# A minibinder against a tyrosine-bearing face of a rod shape-determining protein

A tyrosine near the end of the target chain marked the binding site, on a helix beside a β-strand. The target was a rod shape-determining protein from Chitinophagaceae, possibly a single domain of it, and its partner was a 65-residue minibinder. All structures and outcomes described here were computed rather than measured.

Target: MFKLKSIYIKIKRNHVEVTDLNTGETVTQQAIRPFSSVRNVVSSFNPANETIQSALEKLGLKGRSFLSKMNILIQQLEGLEGGLSDIEKRALRDLAEMAGANKVFILEQTEPLSAEVALAYLKEM

Starting binder: SLWVVPSDQPLPARATASRFVILEVPDESYDPNPDNVRRLRSRGFRLFRRVRLKSGQVLYFYRKQ

Co-folded model of the target and the binder:
Amino acid sequence: MFKLKSIYIKIKRNHVEVTDLNTGETVTQQAIRPFSSVRNVVSSFNPANETIQSALEKLGLKGRSFLSKMNILIQQLEGLEGGLSDIEKRALRDLAEMAGANKVFILEQTEPLSAEVALAYLKEM
Amino acid sequence: SLWVVPSDQPLPARATASRFVILEVPDESYDPNPDNVRRLRSRGFRLFRRVRLKSGQVLYFYRKQ
């Protein structure tokens, strides 16, 4: 079974929202263990990953026994006053890869995209 | 990295460091902001895709060569 999953992950301090763009289903997840600090939205990698994985489980996107491709758009919603640093971008990319991404796209603006725009971007890339 | 720039906003300076920039217009009767198009082209970006959404919005996809 081969299906493309288009996933949109939005991260703010100790909070993650994950949308399955193919179904429109959205899950929000508060961090079980805090992952943010005053300086960085993603300050602790493992707790941030735990939070994303919990949201994926609620969407039914974990533990799959068949091949799936995921294209992930990931966005940090706050703490962007000078843009994302290289370290911040690496953390976002690594989180998306741990989530199962085949392709990762980082949105460097604070304004979220509508699901329609996000899906269109992922489909065209 | 990518940027999506609404039609009523200037292209942020940081956006041209990205590989992909999308210019967004409200519907087919609008053209993208010509200053933004000029800046993208001057930085090596070329239009490679135009997509009309069900909402009526049009996305202009630019890629740095």

The binder's first strand paired with the target's Ile106 and Glu108, while its sheet lay against the helix bearing Tyr121. Each variant was made from, and compared with, the best design so far, called the reference. All mutations were in the binder; residues numbered above 65 belong to the target.

## V4Q+V51K

Val4 made a backbone hydrogen bond to Gln109 and rested on Leu113, while Val51 lay against Glu124. Versus the reference, V4Q+V51K was predicted to bind worse. No reliable pose emerged. Either polar replacement may have spoiled a nonpolar contact.

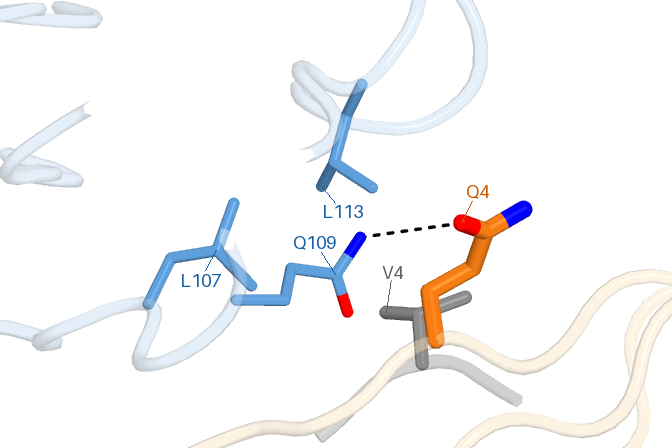
V4Q near Leu107, Gln109 and Leu113, with the old side chain gray, the new one orange and target residues blue. These views use one predicted model apiece and draw its polar contacts as dashes; the text counts only contacts that most of the models share.

## F61Y

Phe61, on the fourth strand, touched Tyr121, Glu124 and Met125. Per the model, F61Y probably impaired recognition of the target. Its placement was uncertain, but the added hydroxyl may have crowded this spot.

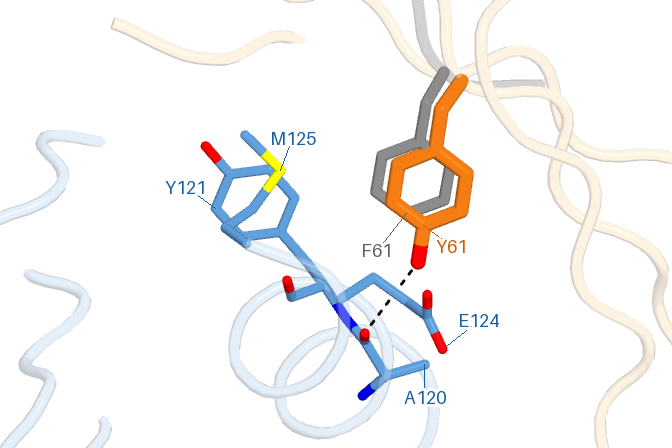
F61Y near Ala120, Tyr121, Glu124 and Met125.

## K54L+S55L

Loop residues Lys54 and Ser55 both hydrogen-bonded to Glu116 through their backbones, and Ser55 added another bond. Per the run, K54L+S55L appeared to compromise predicted binding. The complex was poorly defined. Leucine side chains cannot donate hydrogen bonds, and probably suited this acidic partner badly.

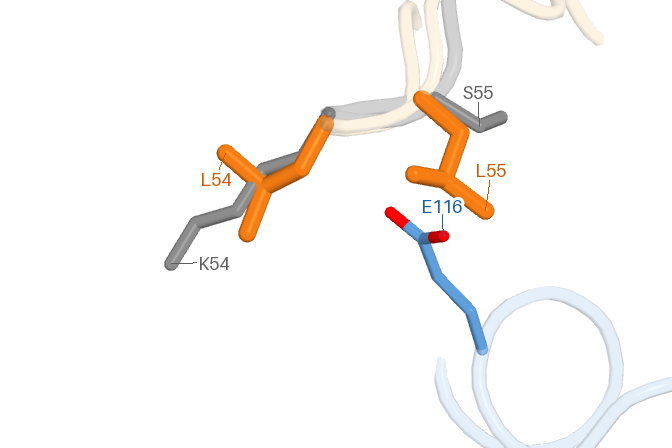
K54L+S55L beside Glu116.

## L53E

Leu53, on the third strand, leaned on Glu116 and Val117. L53E was predicted to bind far worse than the reference. No dependable pose was found, though a carboxylate between an acid and a hydrophobic residue would plausibly face both repulsion and costly burial.

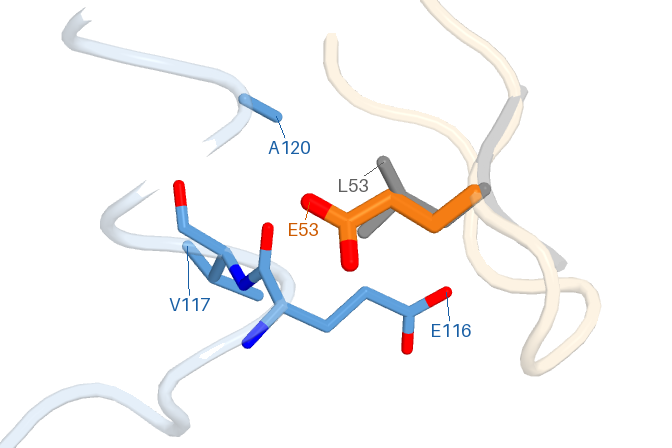
L53E laid onto the reference pose, near Glu116, Val117 and Ala120.

## V4W+L53R

These mutations replaced Val4, against Leu113, and Leu53, against Glu116 and Val117. In the model, V4W+L53R probably impaired recognition severely. The binder could not be placed with confidence. Tryptophan's bulk, arginine's charge beside Val117, or both may have been responsible.

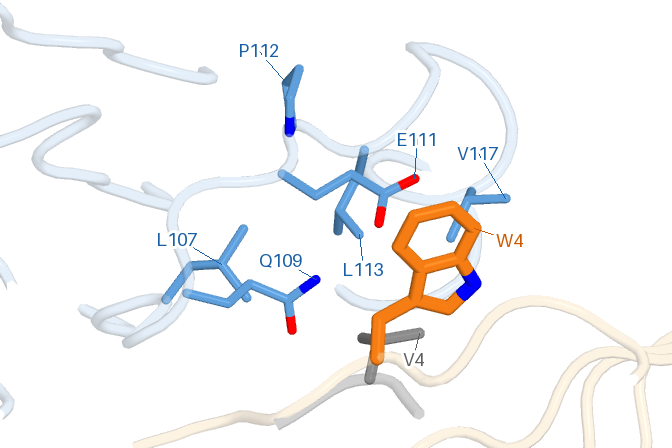
V4W near Leu107, Gln109, Leu113 and Val117.

## L2M+E24M

Leu2 paired its backbone with Ile106 and Glu108 and touched Leu107 and Tyr121; Glu24 only grazed Val117. L2M+E24M appeared to boost predicted binding greatly and became the reference.

Both methionines kept their predecessors' contacts, while Ser18 gained a hydrogen bond to Glu108, and Arg49 one to the Glu124 backbone. A more flexible side chain at position 2 or the removal of charge near Val117 might have improved the fit, but their contributions were not separated.

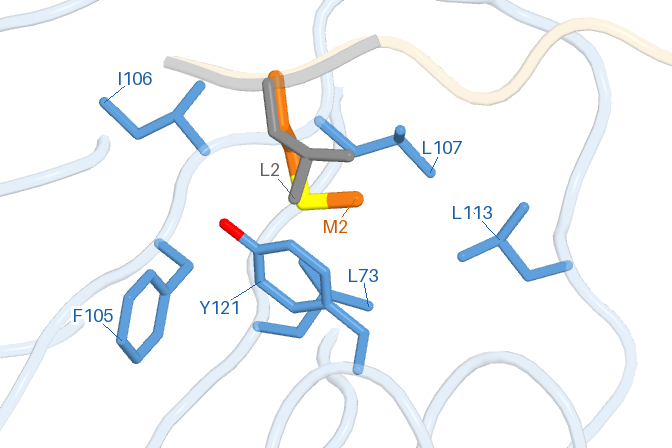
L2M near Leu73, Ile106, Leu107 and Tyr121.

## Q9Y

Gln9 sat in a loop without lasting target contact. Versus the reference, Q9Y was computed to bind worse. The tyrosine found no steady partner either, so the contacts left the decline unexplained.

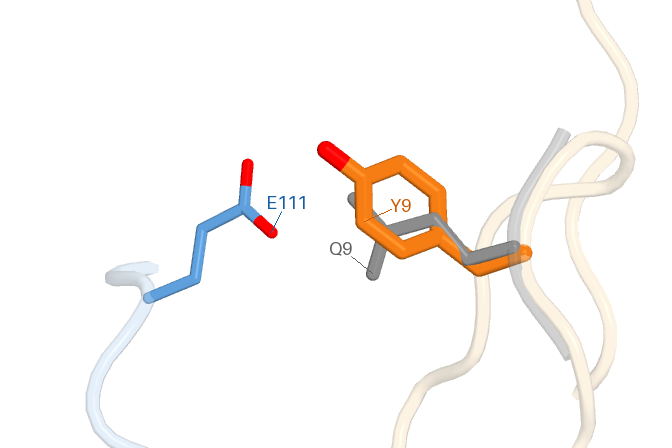
Q9Y near Glu111.

## M2L+V4I

Met2 touched Leu107 and Tyr121, and Val4 touched Leu113, both within the first strand. Per the model, M2L+V4I probably impaired recognition substantially. Both positions kept their contacts, but Ser18 lost its bond to Glu108. Altered side-chain shape at either position may have shifted the binder.

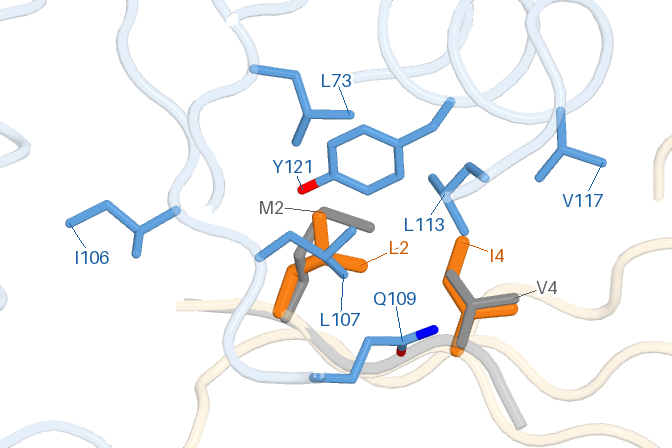
M2L+V4I near Leu107, Leu113 and Tyr121.

## S18E

Ser18 hydrogen-bonded to Glu108 from a loop. S18E appeared to compromise predicted binding badly. The new glutamate lay close to Glu108, and Arg14 lost contact with Gly83. Trading a hydrogen bond for repulsion between like charges was the likely cause.

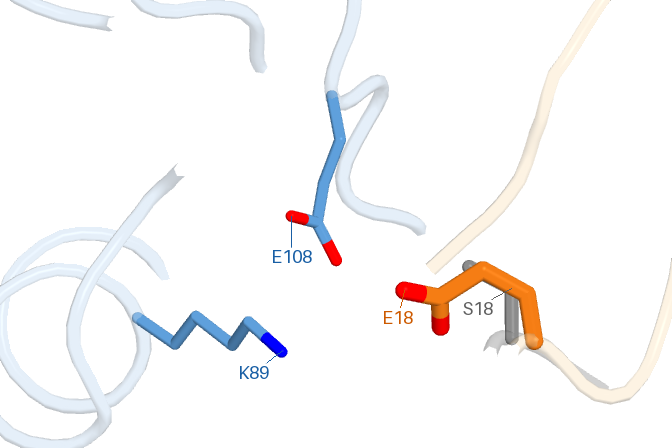
S18E near Lys89 and Glu108.

## R49Y

Arg49 lay along Glu124, forming a salt bridge and a hydrogen bond to its backbone. Against the reference, R49Y was predicted to bind far worse. Tyrosine still touched and hydrogen-bonded to Glu124, but the salt bridge vanished, along with the contacts of Val51 with Glu124 and Arg14 with Gly82. A rigid, neutral ring probably matched this acidic helix end less well.

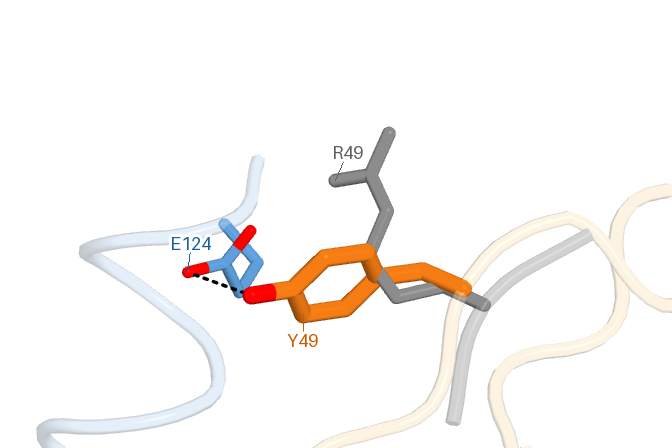
R49Y beside Glu124.

## V5I+F20D

Val5 had no stable target contact, and Phe20, on the second strand, rested on Met125. Per the model, V5I+F20D probably enhanced recognition, and both mutations were carried forward.

Ile5 remained out of steady contact, whereas Asp20 hydrogen-bonded to Tyr121. Met2 gained contact with Ile106, and Arg49 lost its bond to the Glu124 backbone. A carboxylate is a good acceptor for a tyrosine hydroxyl, making Asp20 a plausible contributor, though it was never tested alone.

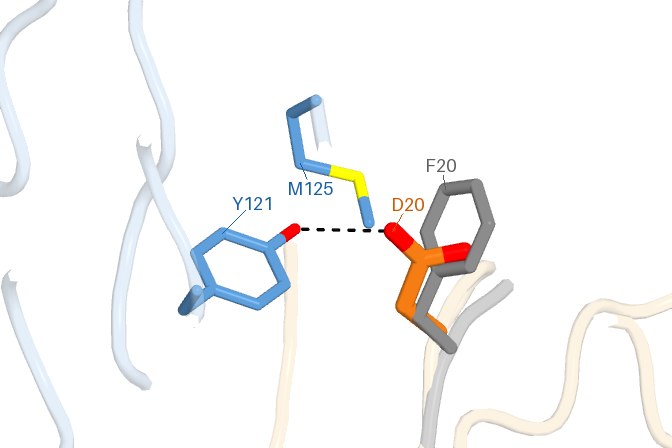
F20D near Tyr121 and Met125.

## L59E

Leu59, on the fourth strand, sat against Val117. Per the run, L59E appeared to compromise predicted binding severely. The glutamate merely brushed Val117, Ala120 and Tyr121, suggesting that hydrophobic packing had been exchanged for a poorly accommodated charge.

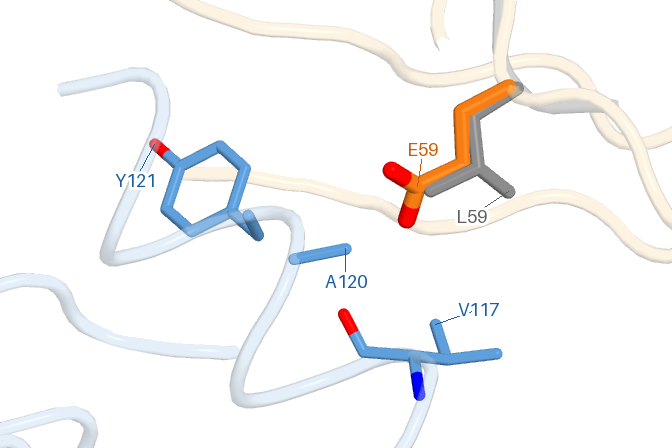
L59E near Val117, Ala120 and Tyr121.

## F61G

Phe61 had contacted Tyr121, Glu124 and Met125 in the starting design. Versus the reference, F61G was predicted to bind better, and it was retained.

Glycine hardly reached Met125, but Ile22 and Arg49 now packed against that residue. Arg49 also regained its bond to the Glu124 backbone, while Met2 lost its side-chain contact with Ile106. Removing the ring may have let the helix end settle among neighboring side chains, consistent with the earlier decline when the ring was enlarged.

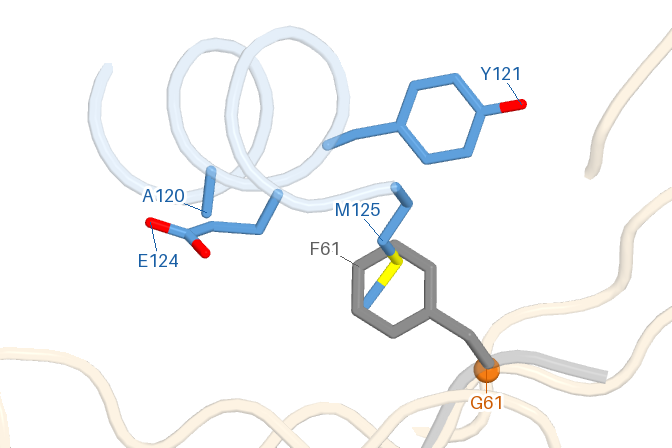
F61G near Ala120, Tyr121, Glu124 and Met125.

## K54E

Lys54 bonded to Glu116 through its backbone. In the model, K54E probably left recognition intact, and the reference stayed unchanged. Glu54 kept the same bond, which likely explained why reversing the side-chain charge mattered so little.

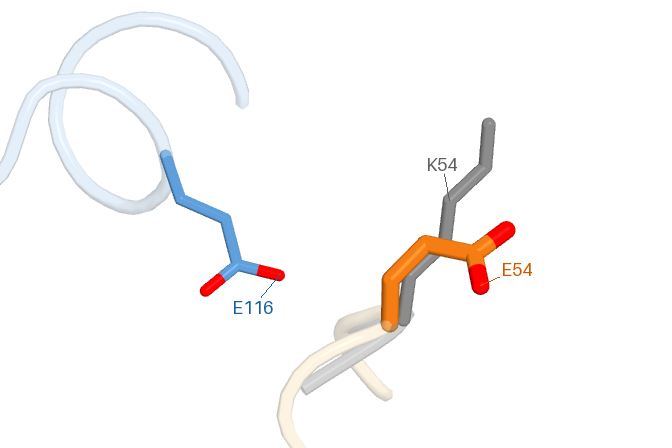
K54E beside Glu116.

## V4P+R49M

Val4 engaged Gln109 and Leu113, while Arg49 bonded to the Glu124 backbone and touched Met125. V4P+R49M appeared to compromise predicted binding greatly. No trustworthy pose resulted. Proline lacks a backbone NH and methionine lacks arginine's donor groups, so either end of the interface could have suffered.

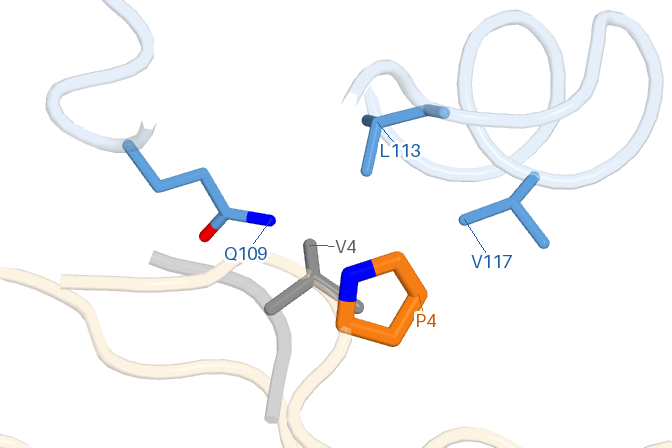
V4P laid onto the reference pose, near Gln109, Leu113 and Val117.

## V4S+R49Y

This variant also replaced Val4, beside Gln109 and Leu113, and Arg49, beside Glu124 and Met125. Versus the reference, V4S+R49Y was predicted to bind far worse.

Ser4 kept the backbone bond but lost Leu113, and Tyr49 touched Glu124 without hydrogen bonding. Ile22 and Val51 lost Met125, and Val51 also lost Glu124, although Met24 gained Val117. R49Y alone had already fared badly, so serine's share was uncertain.

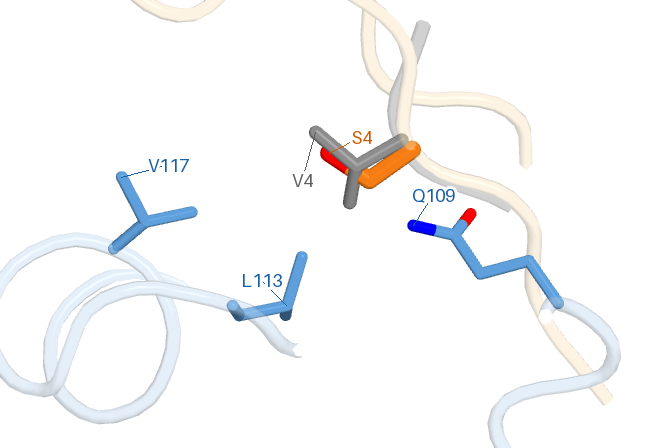
V4S near Gln109, Leu113 and Val117.

## M2V+D20Y

Met2 by now reached Leu73 as well as Leu107 and Tyr121, and Asp20 both touched and hydrogen-bonded to Tyr121. Per the model, M2V+D20Y probably impaired recognition markedly.

Val2 kept the strand pairing but fell short of Leu73, and Tyr20 only skimmed Tyr121. Arg14 lost contact with Gly82, while Met24 gained Val117. Shorter reach and the missing hydrogen bond could both have contributed.

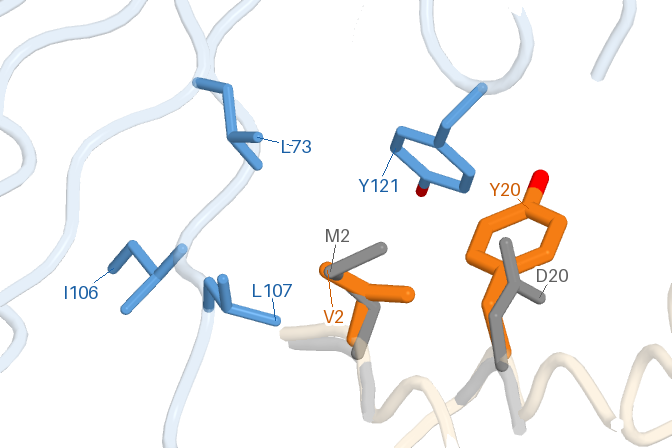
M2V+D20Y near Leu73, Ile106, Leu107 and Tyr121.

## M2I

Met2 lay against Leu73, Leu107 and Tyr121, its backbone paired with Ile106 and Glu108. Per the run, M2I appeared to compromise predicted binding. Isoleucine kept all these partners, so contacts alone offered no explanation; an unbranched chain may simply have fitted better.

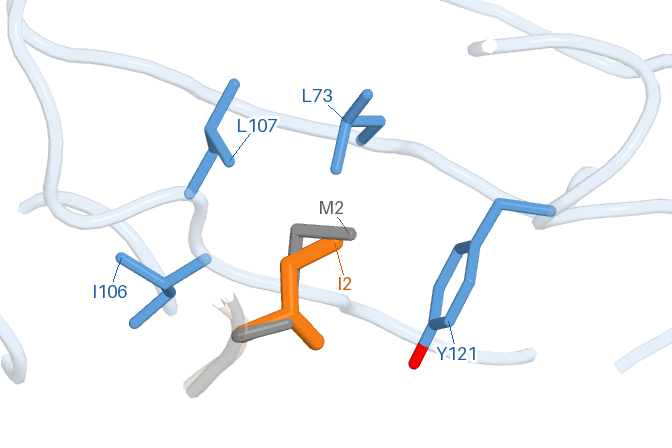
M2I near Leu73, Ile106, Leu107 and Tyr121.

## What the target favored

The best design carried L2M+V5I+F20D+E24M+F61G. It had a confidently modelled interface and was predicted to bind far better than the starting binder.

Final binder: SMWVIPSDQPLPARATASRDVILMVPDESYDPNPDNVRRLRSRGFRLFRRVRLKSGQVLYGYRKQ

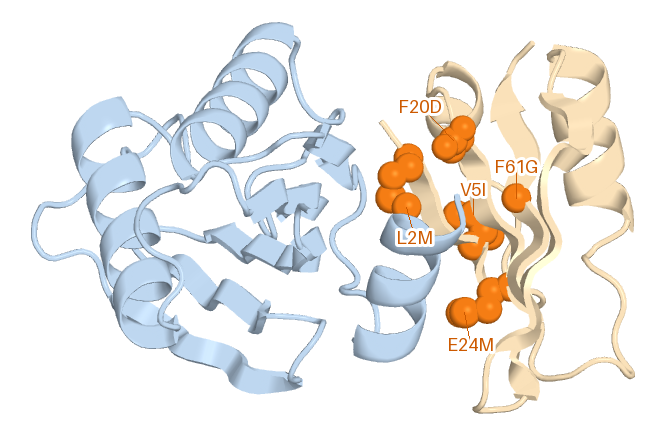
The final complex, with the target pale blue, the binder pale orange and side chains that differ from the start as orange spheres.

The predictions favored a first strand paired with the target's Ile106 and Glu108, with flexible methionine at binder position 2 reaching Leu73, Leu107 and Tyr121. Compact valine at position 4 suited Leu113, although its replacements were tested only alongside other mutations.

Along the target helix, the predictions favored leucines at binder positions 53 and 59 over Val117, and arginine at 49 beside Glu124. Glycine at 61 seemed to leave room for Met125 among Ile22, Arg49 and Val51. The best design also offered Tyr121 an acceptor, Asp20, and held Glu116 with the loop at 54 and 55, where position 54 tolerated either charge.

The clearest things to avoid were acids at binder positions 18, 53 and 59, tyrosine at 49, an aromatic ring at 61 and β-branching at 2.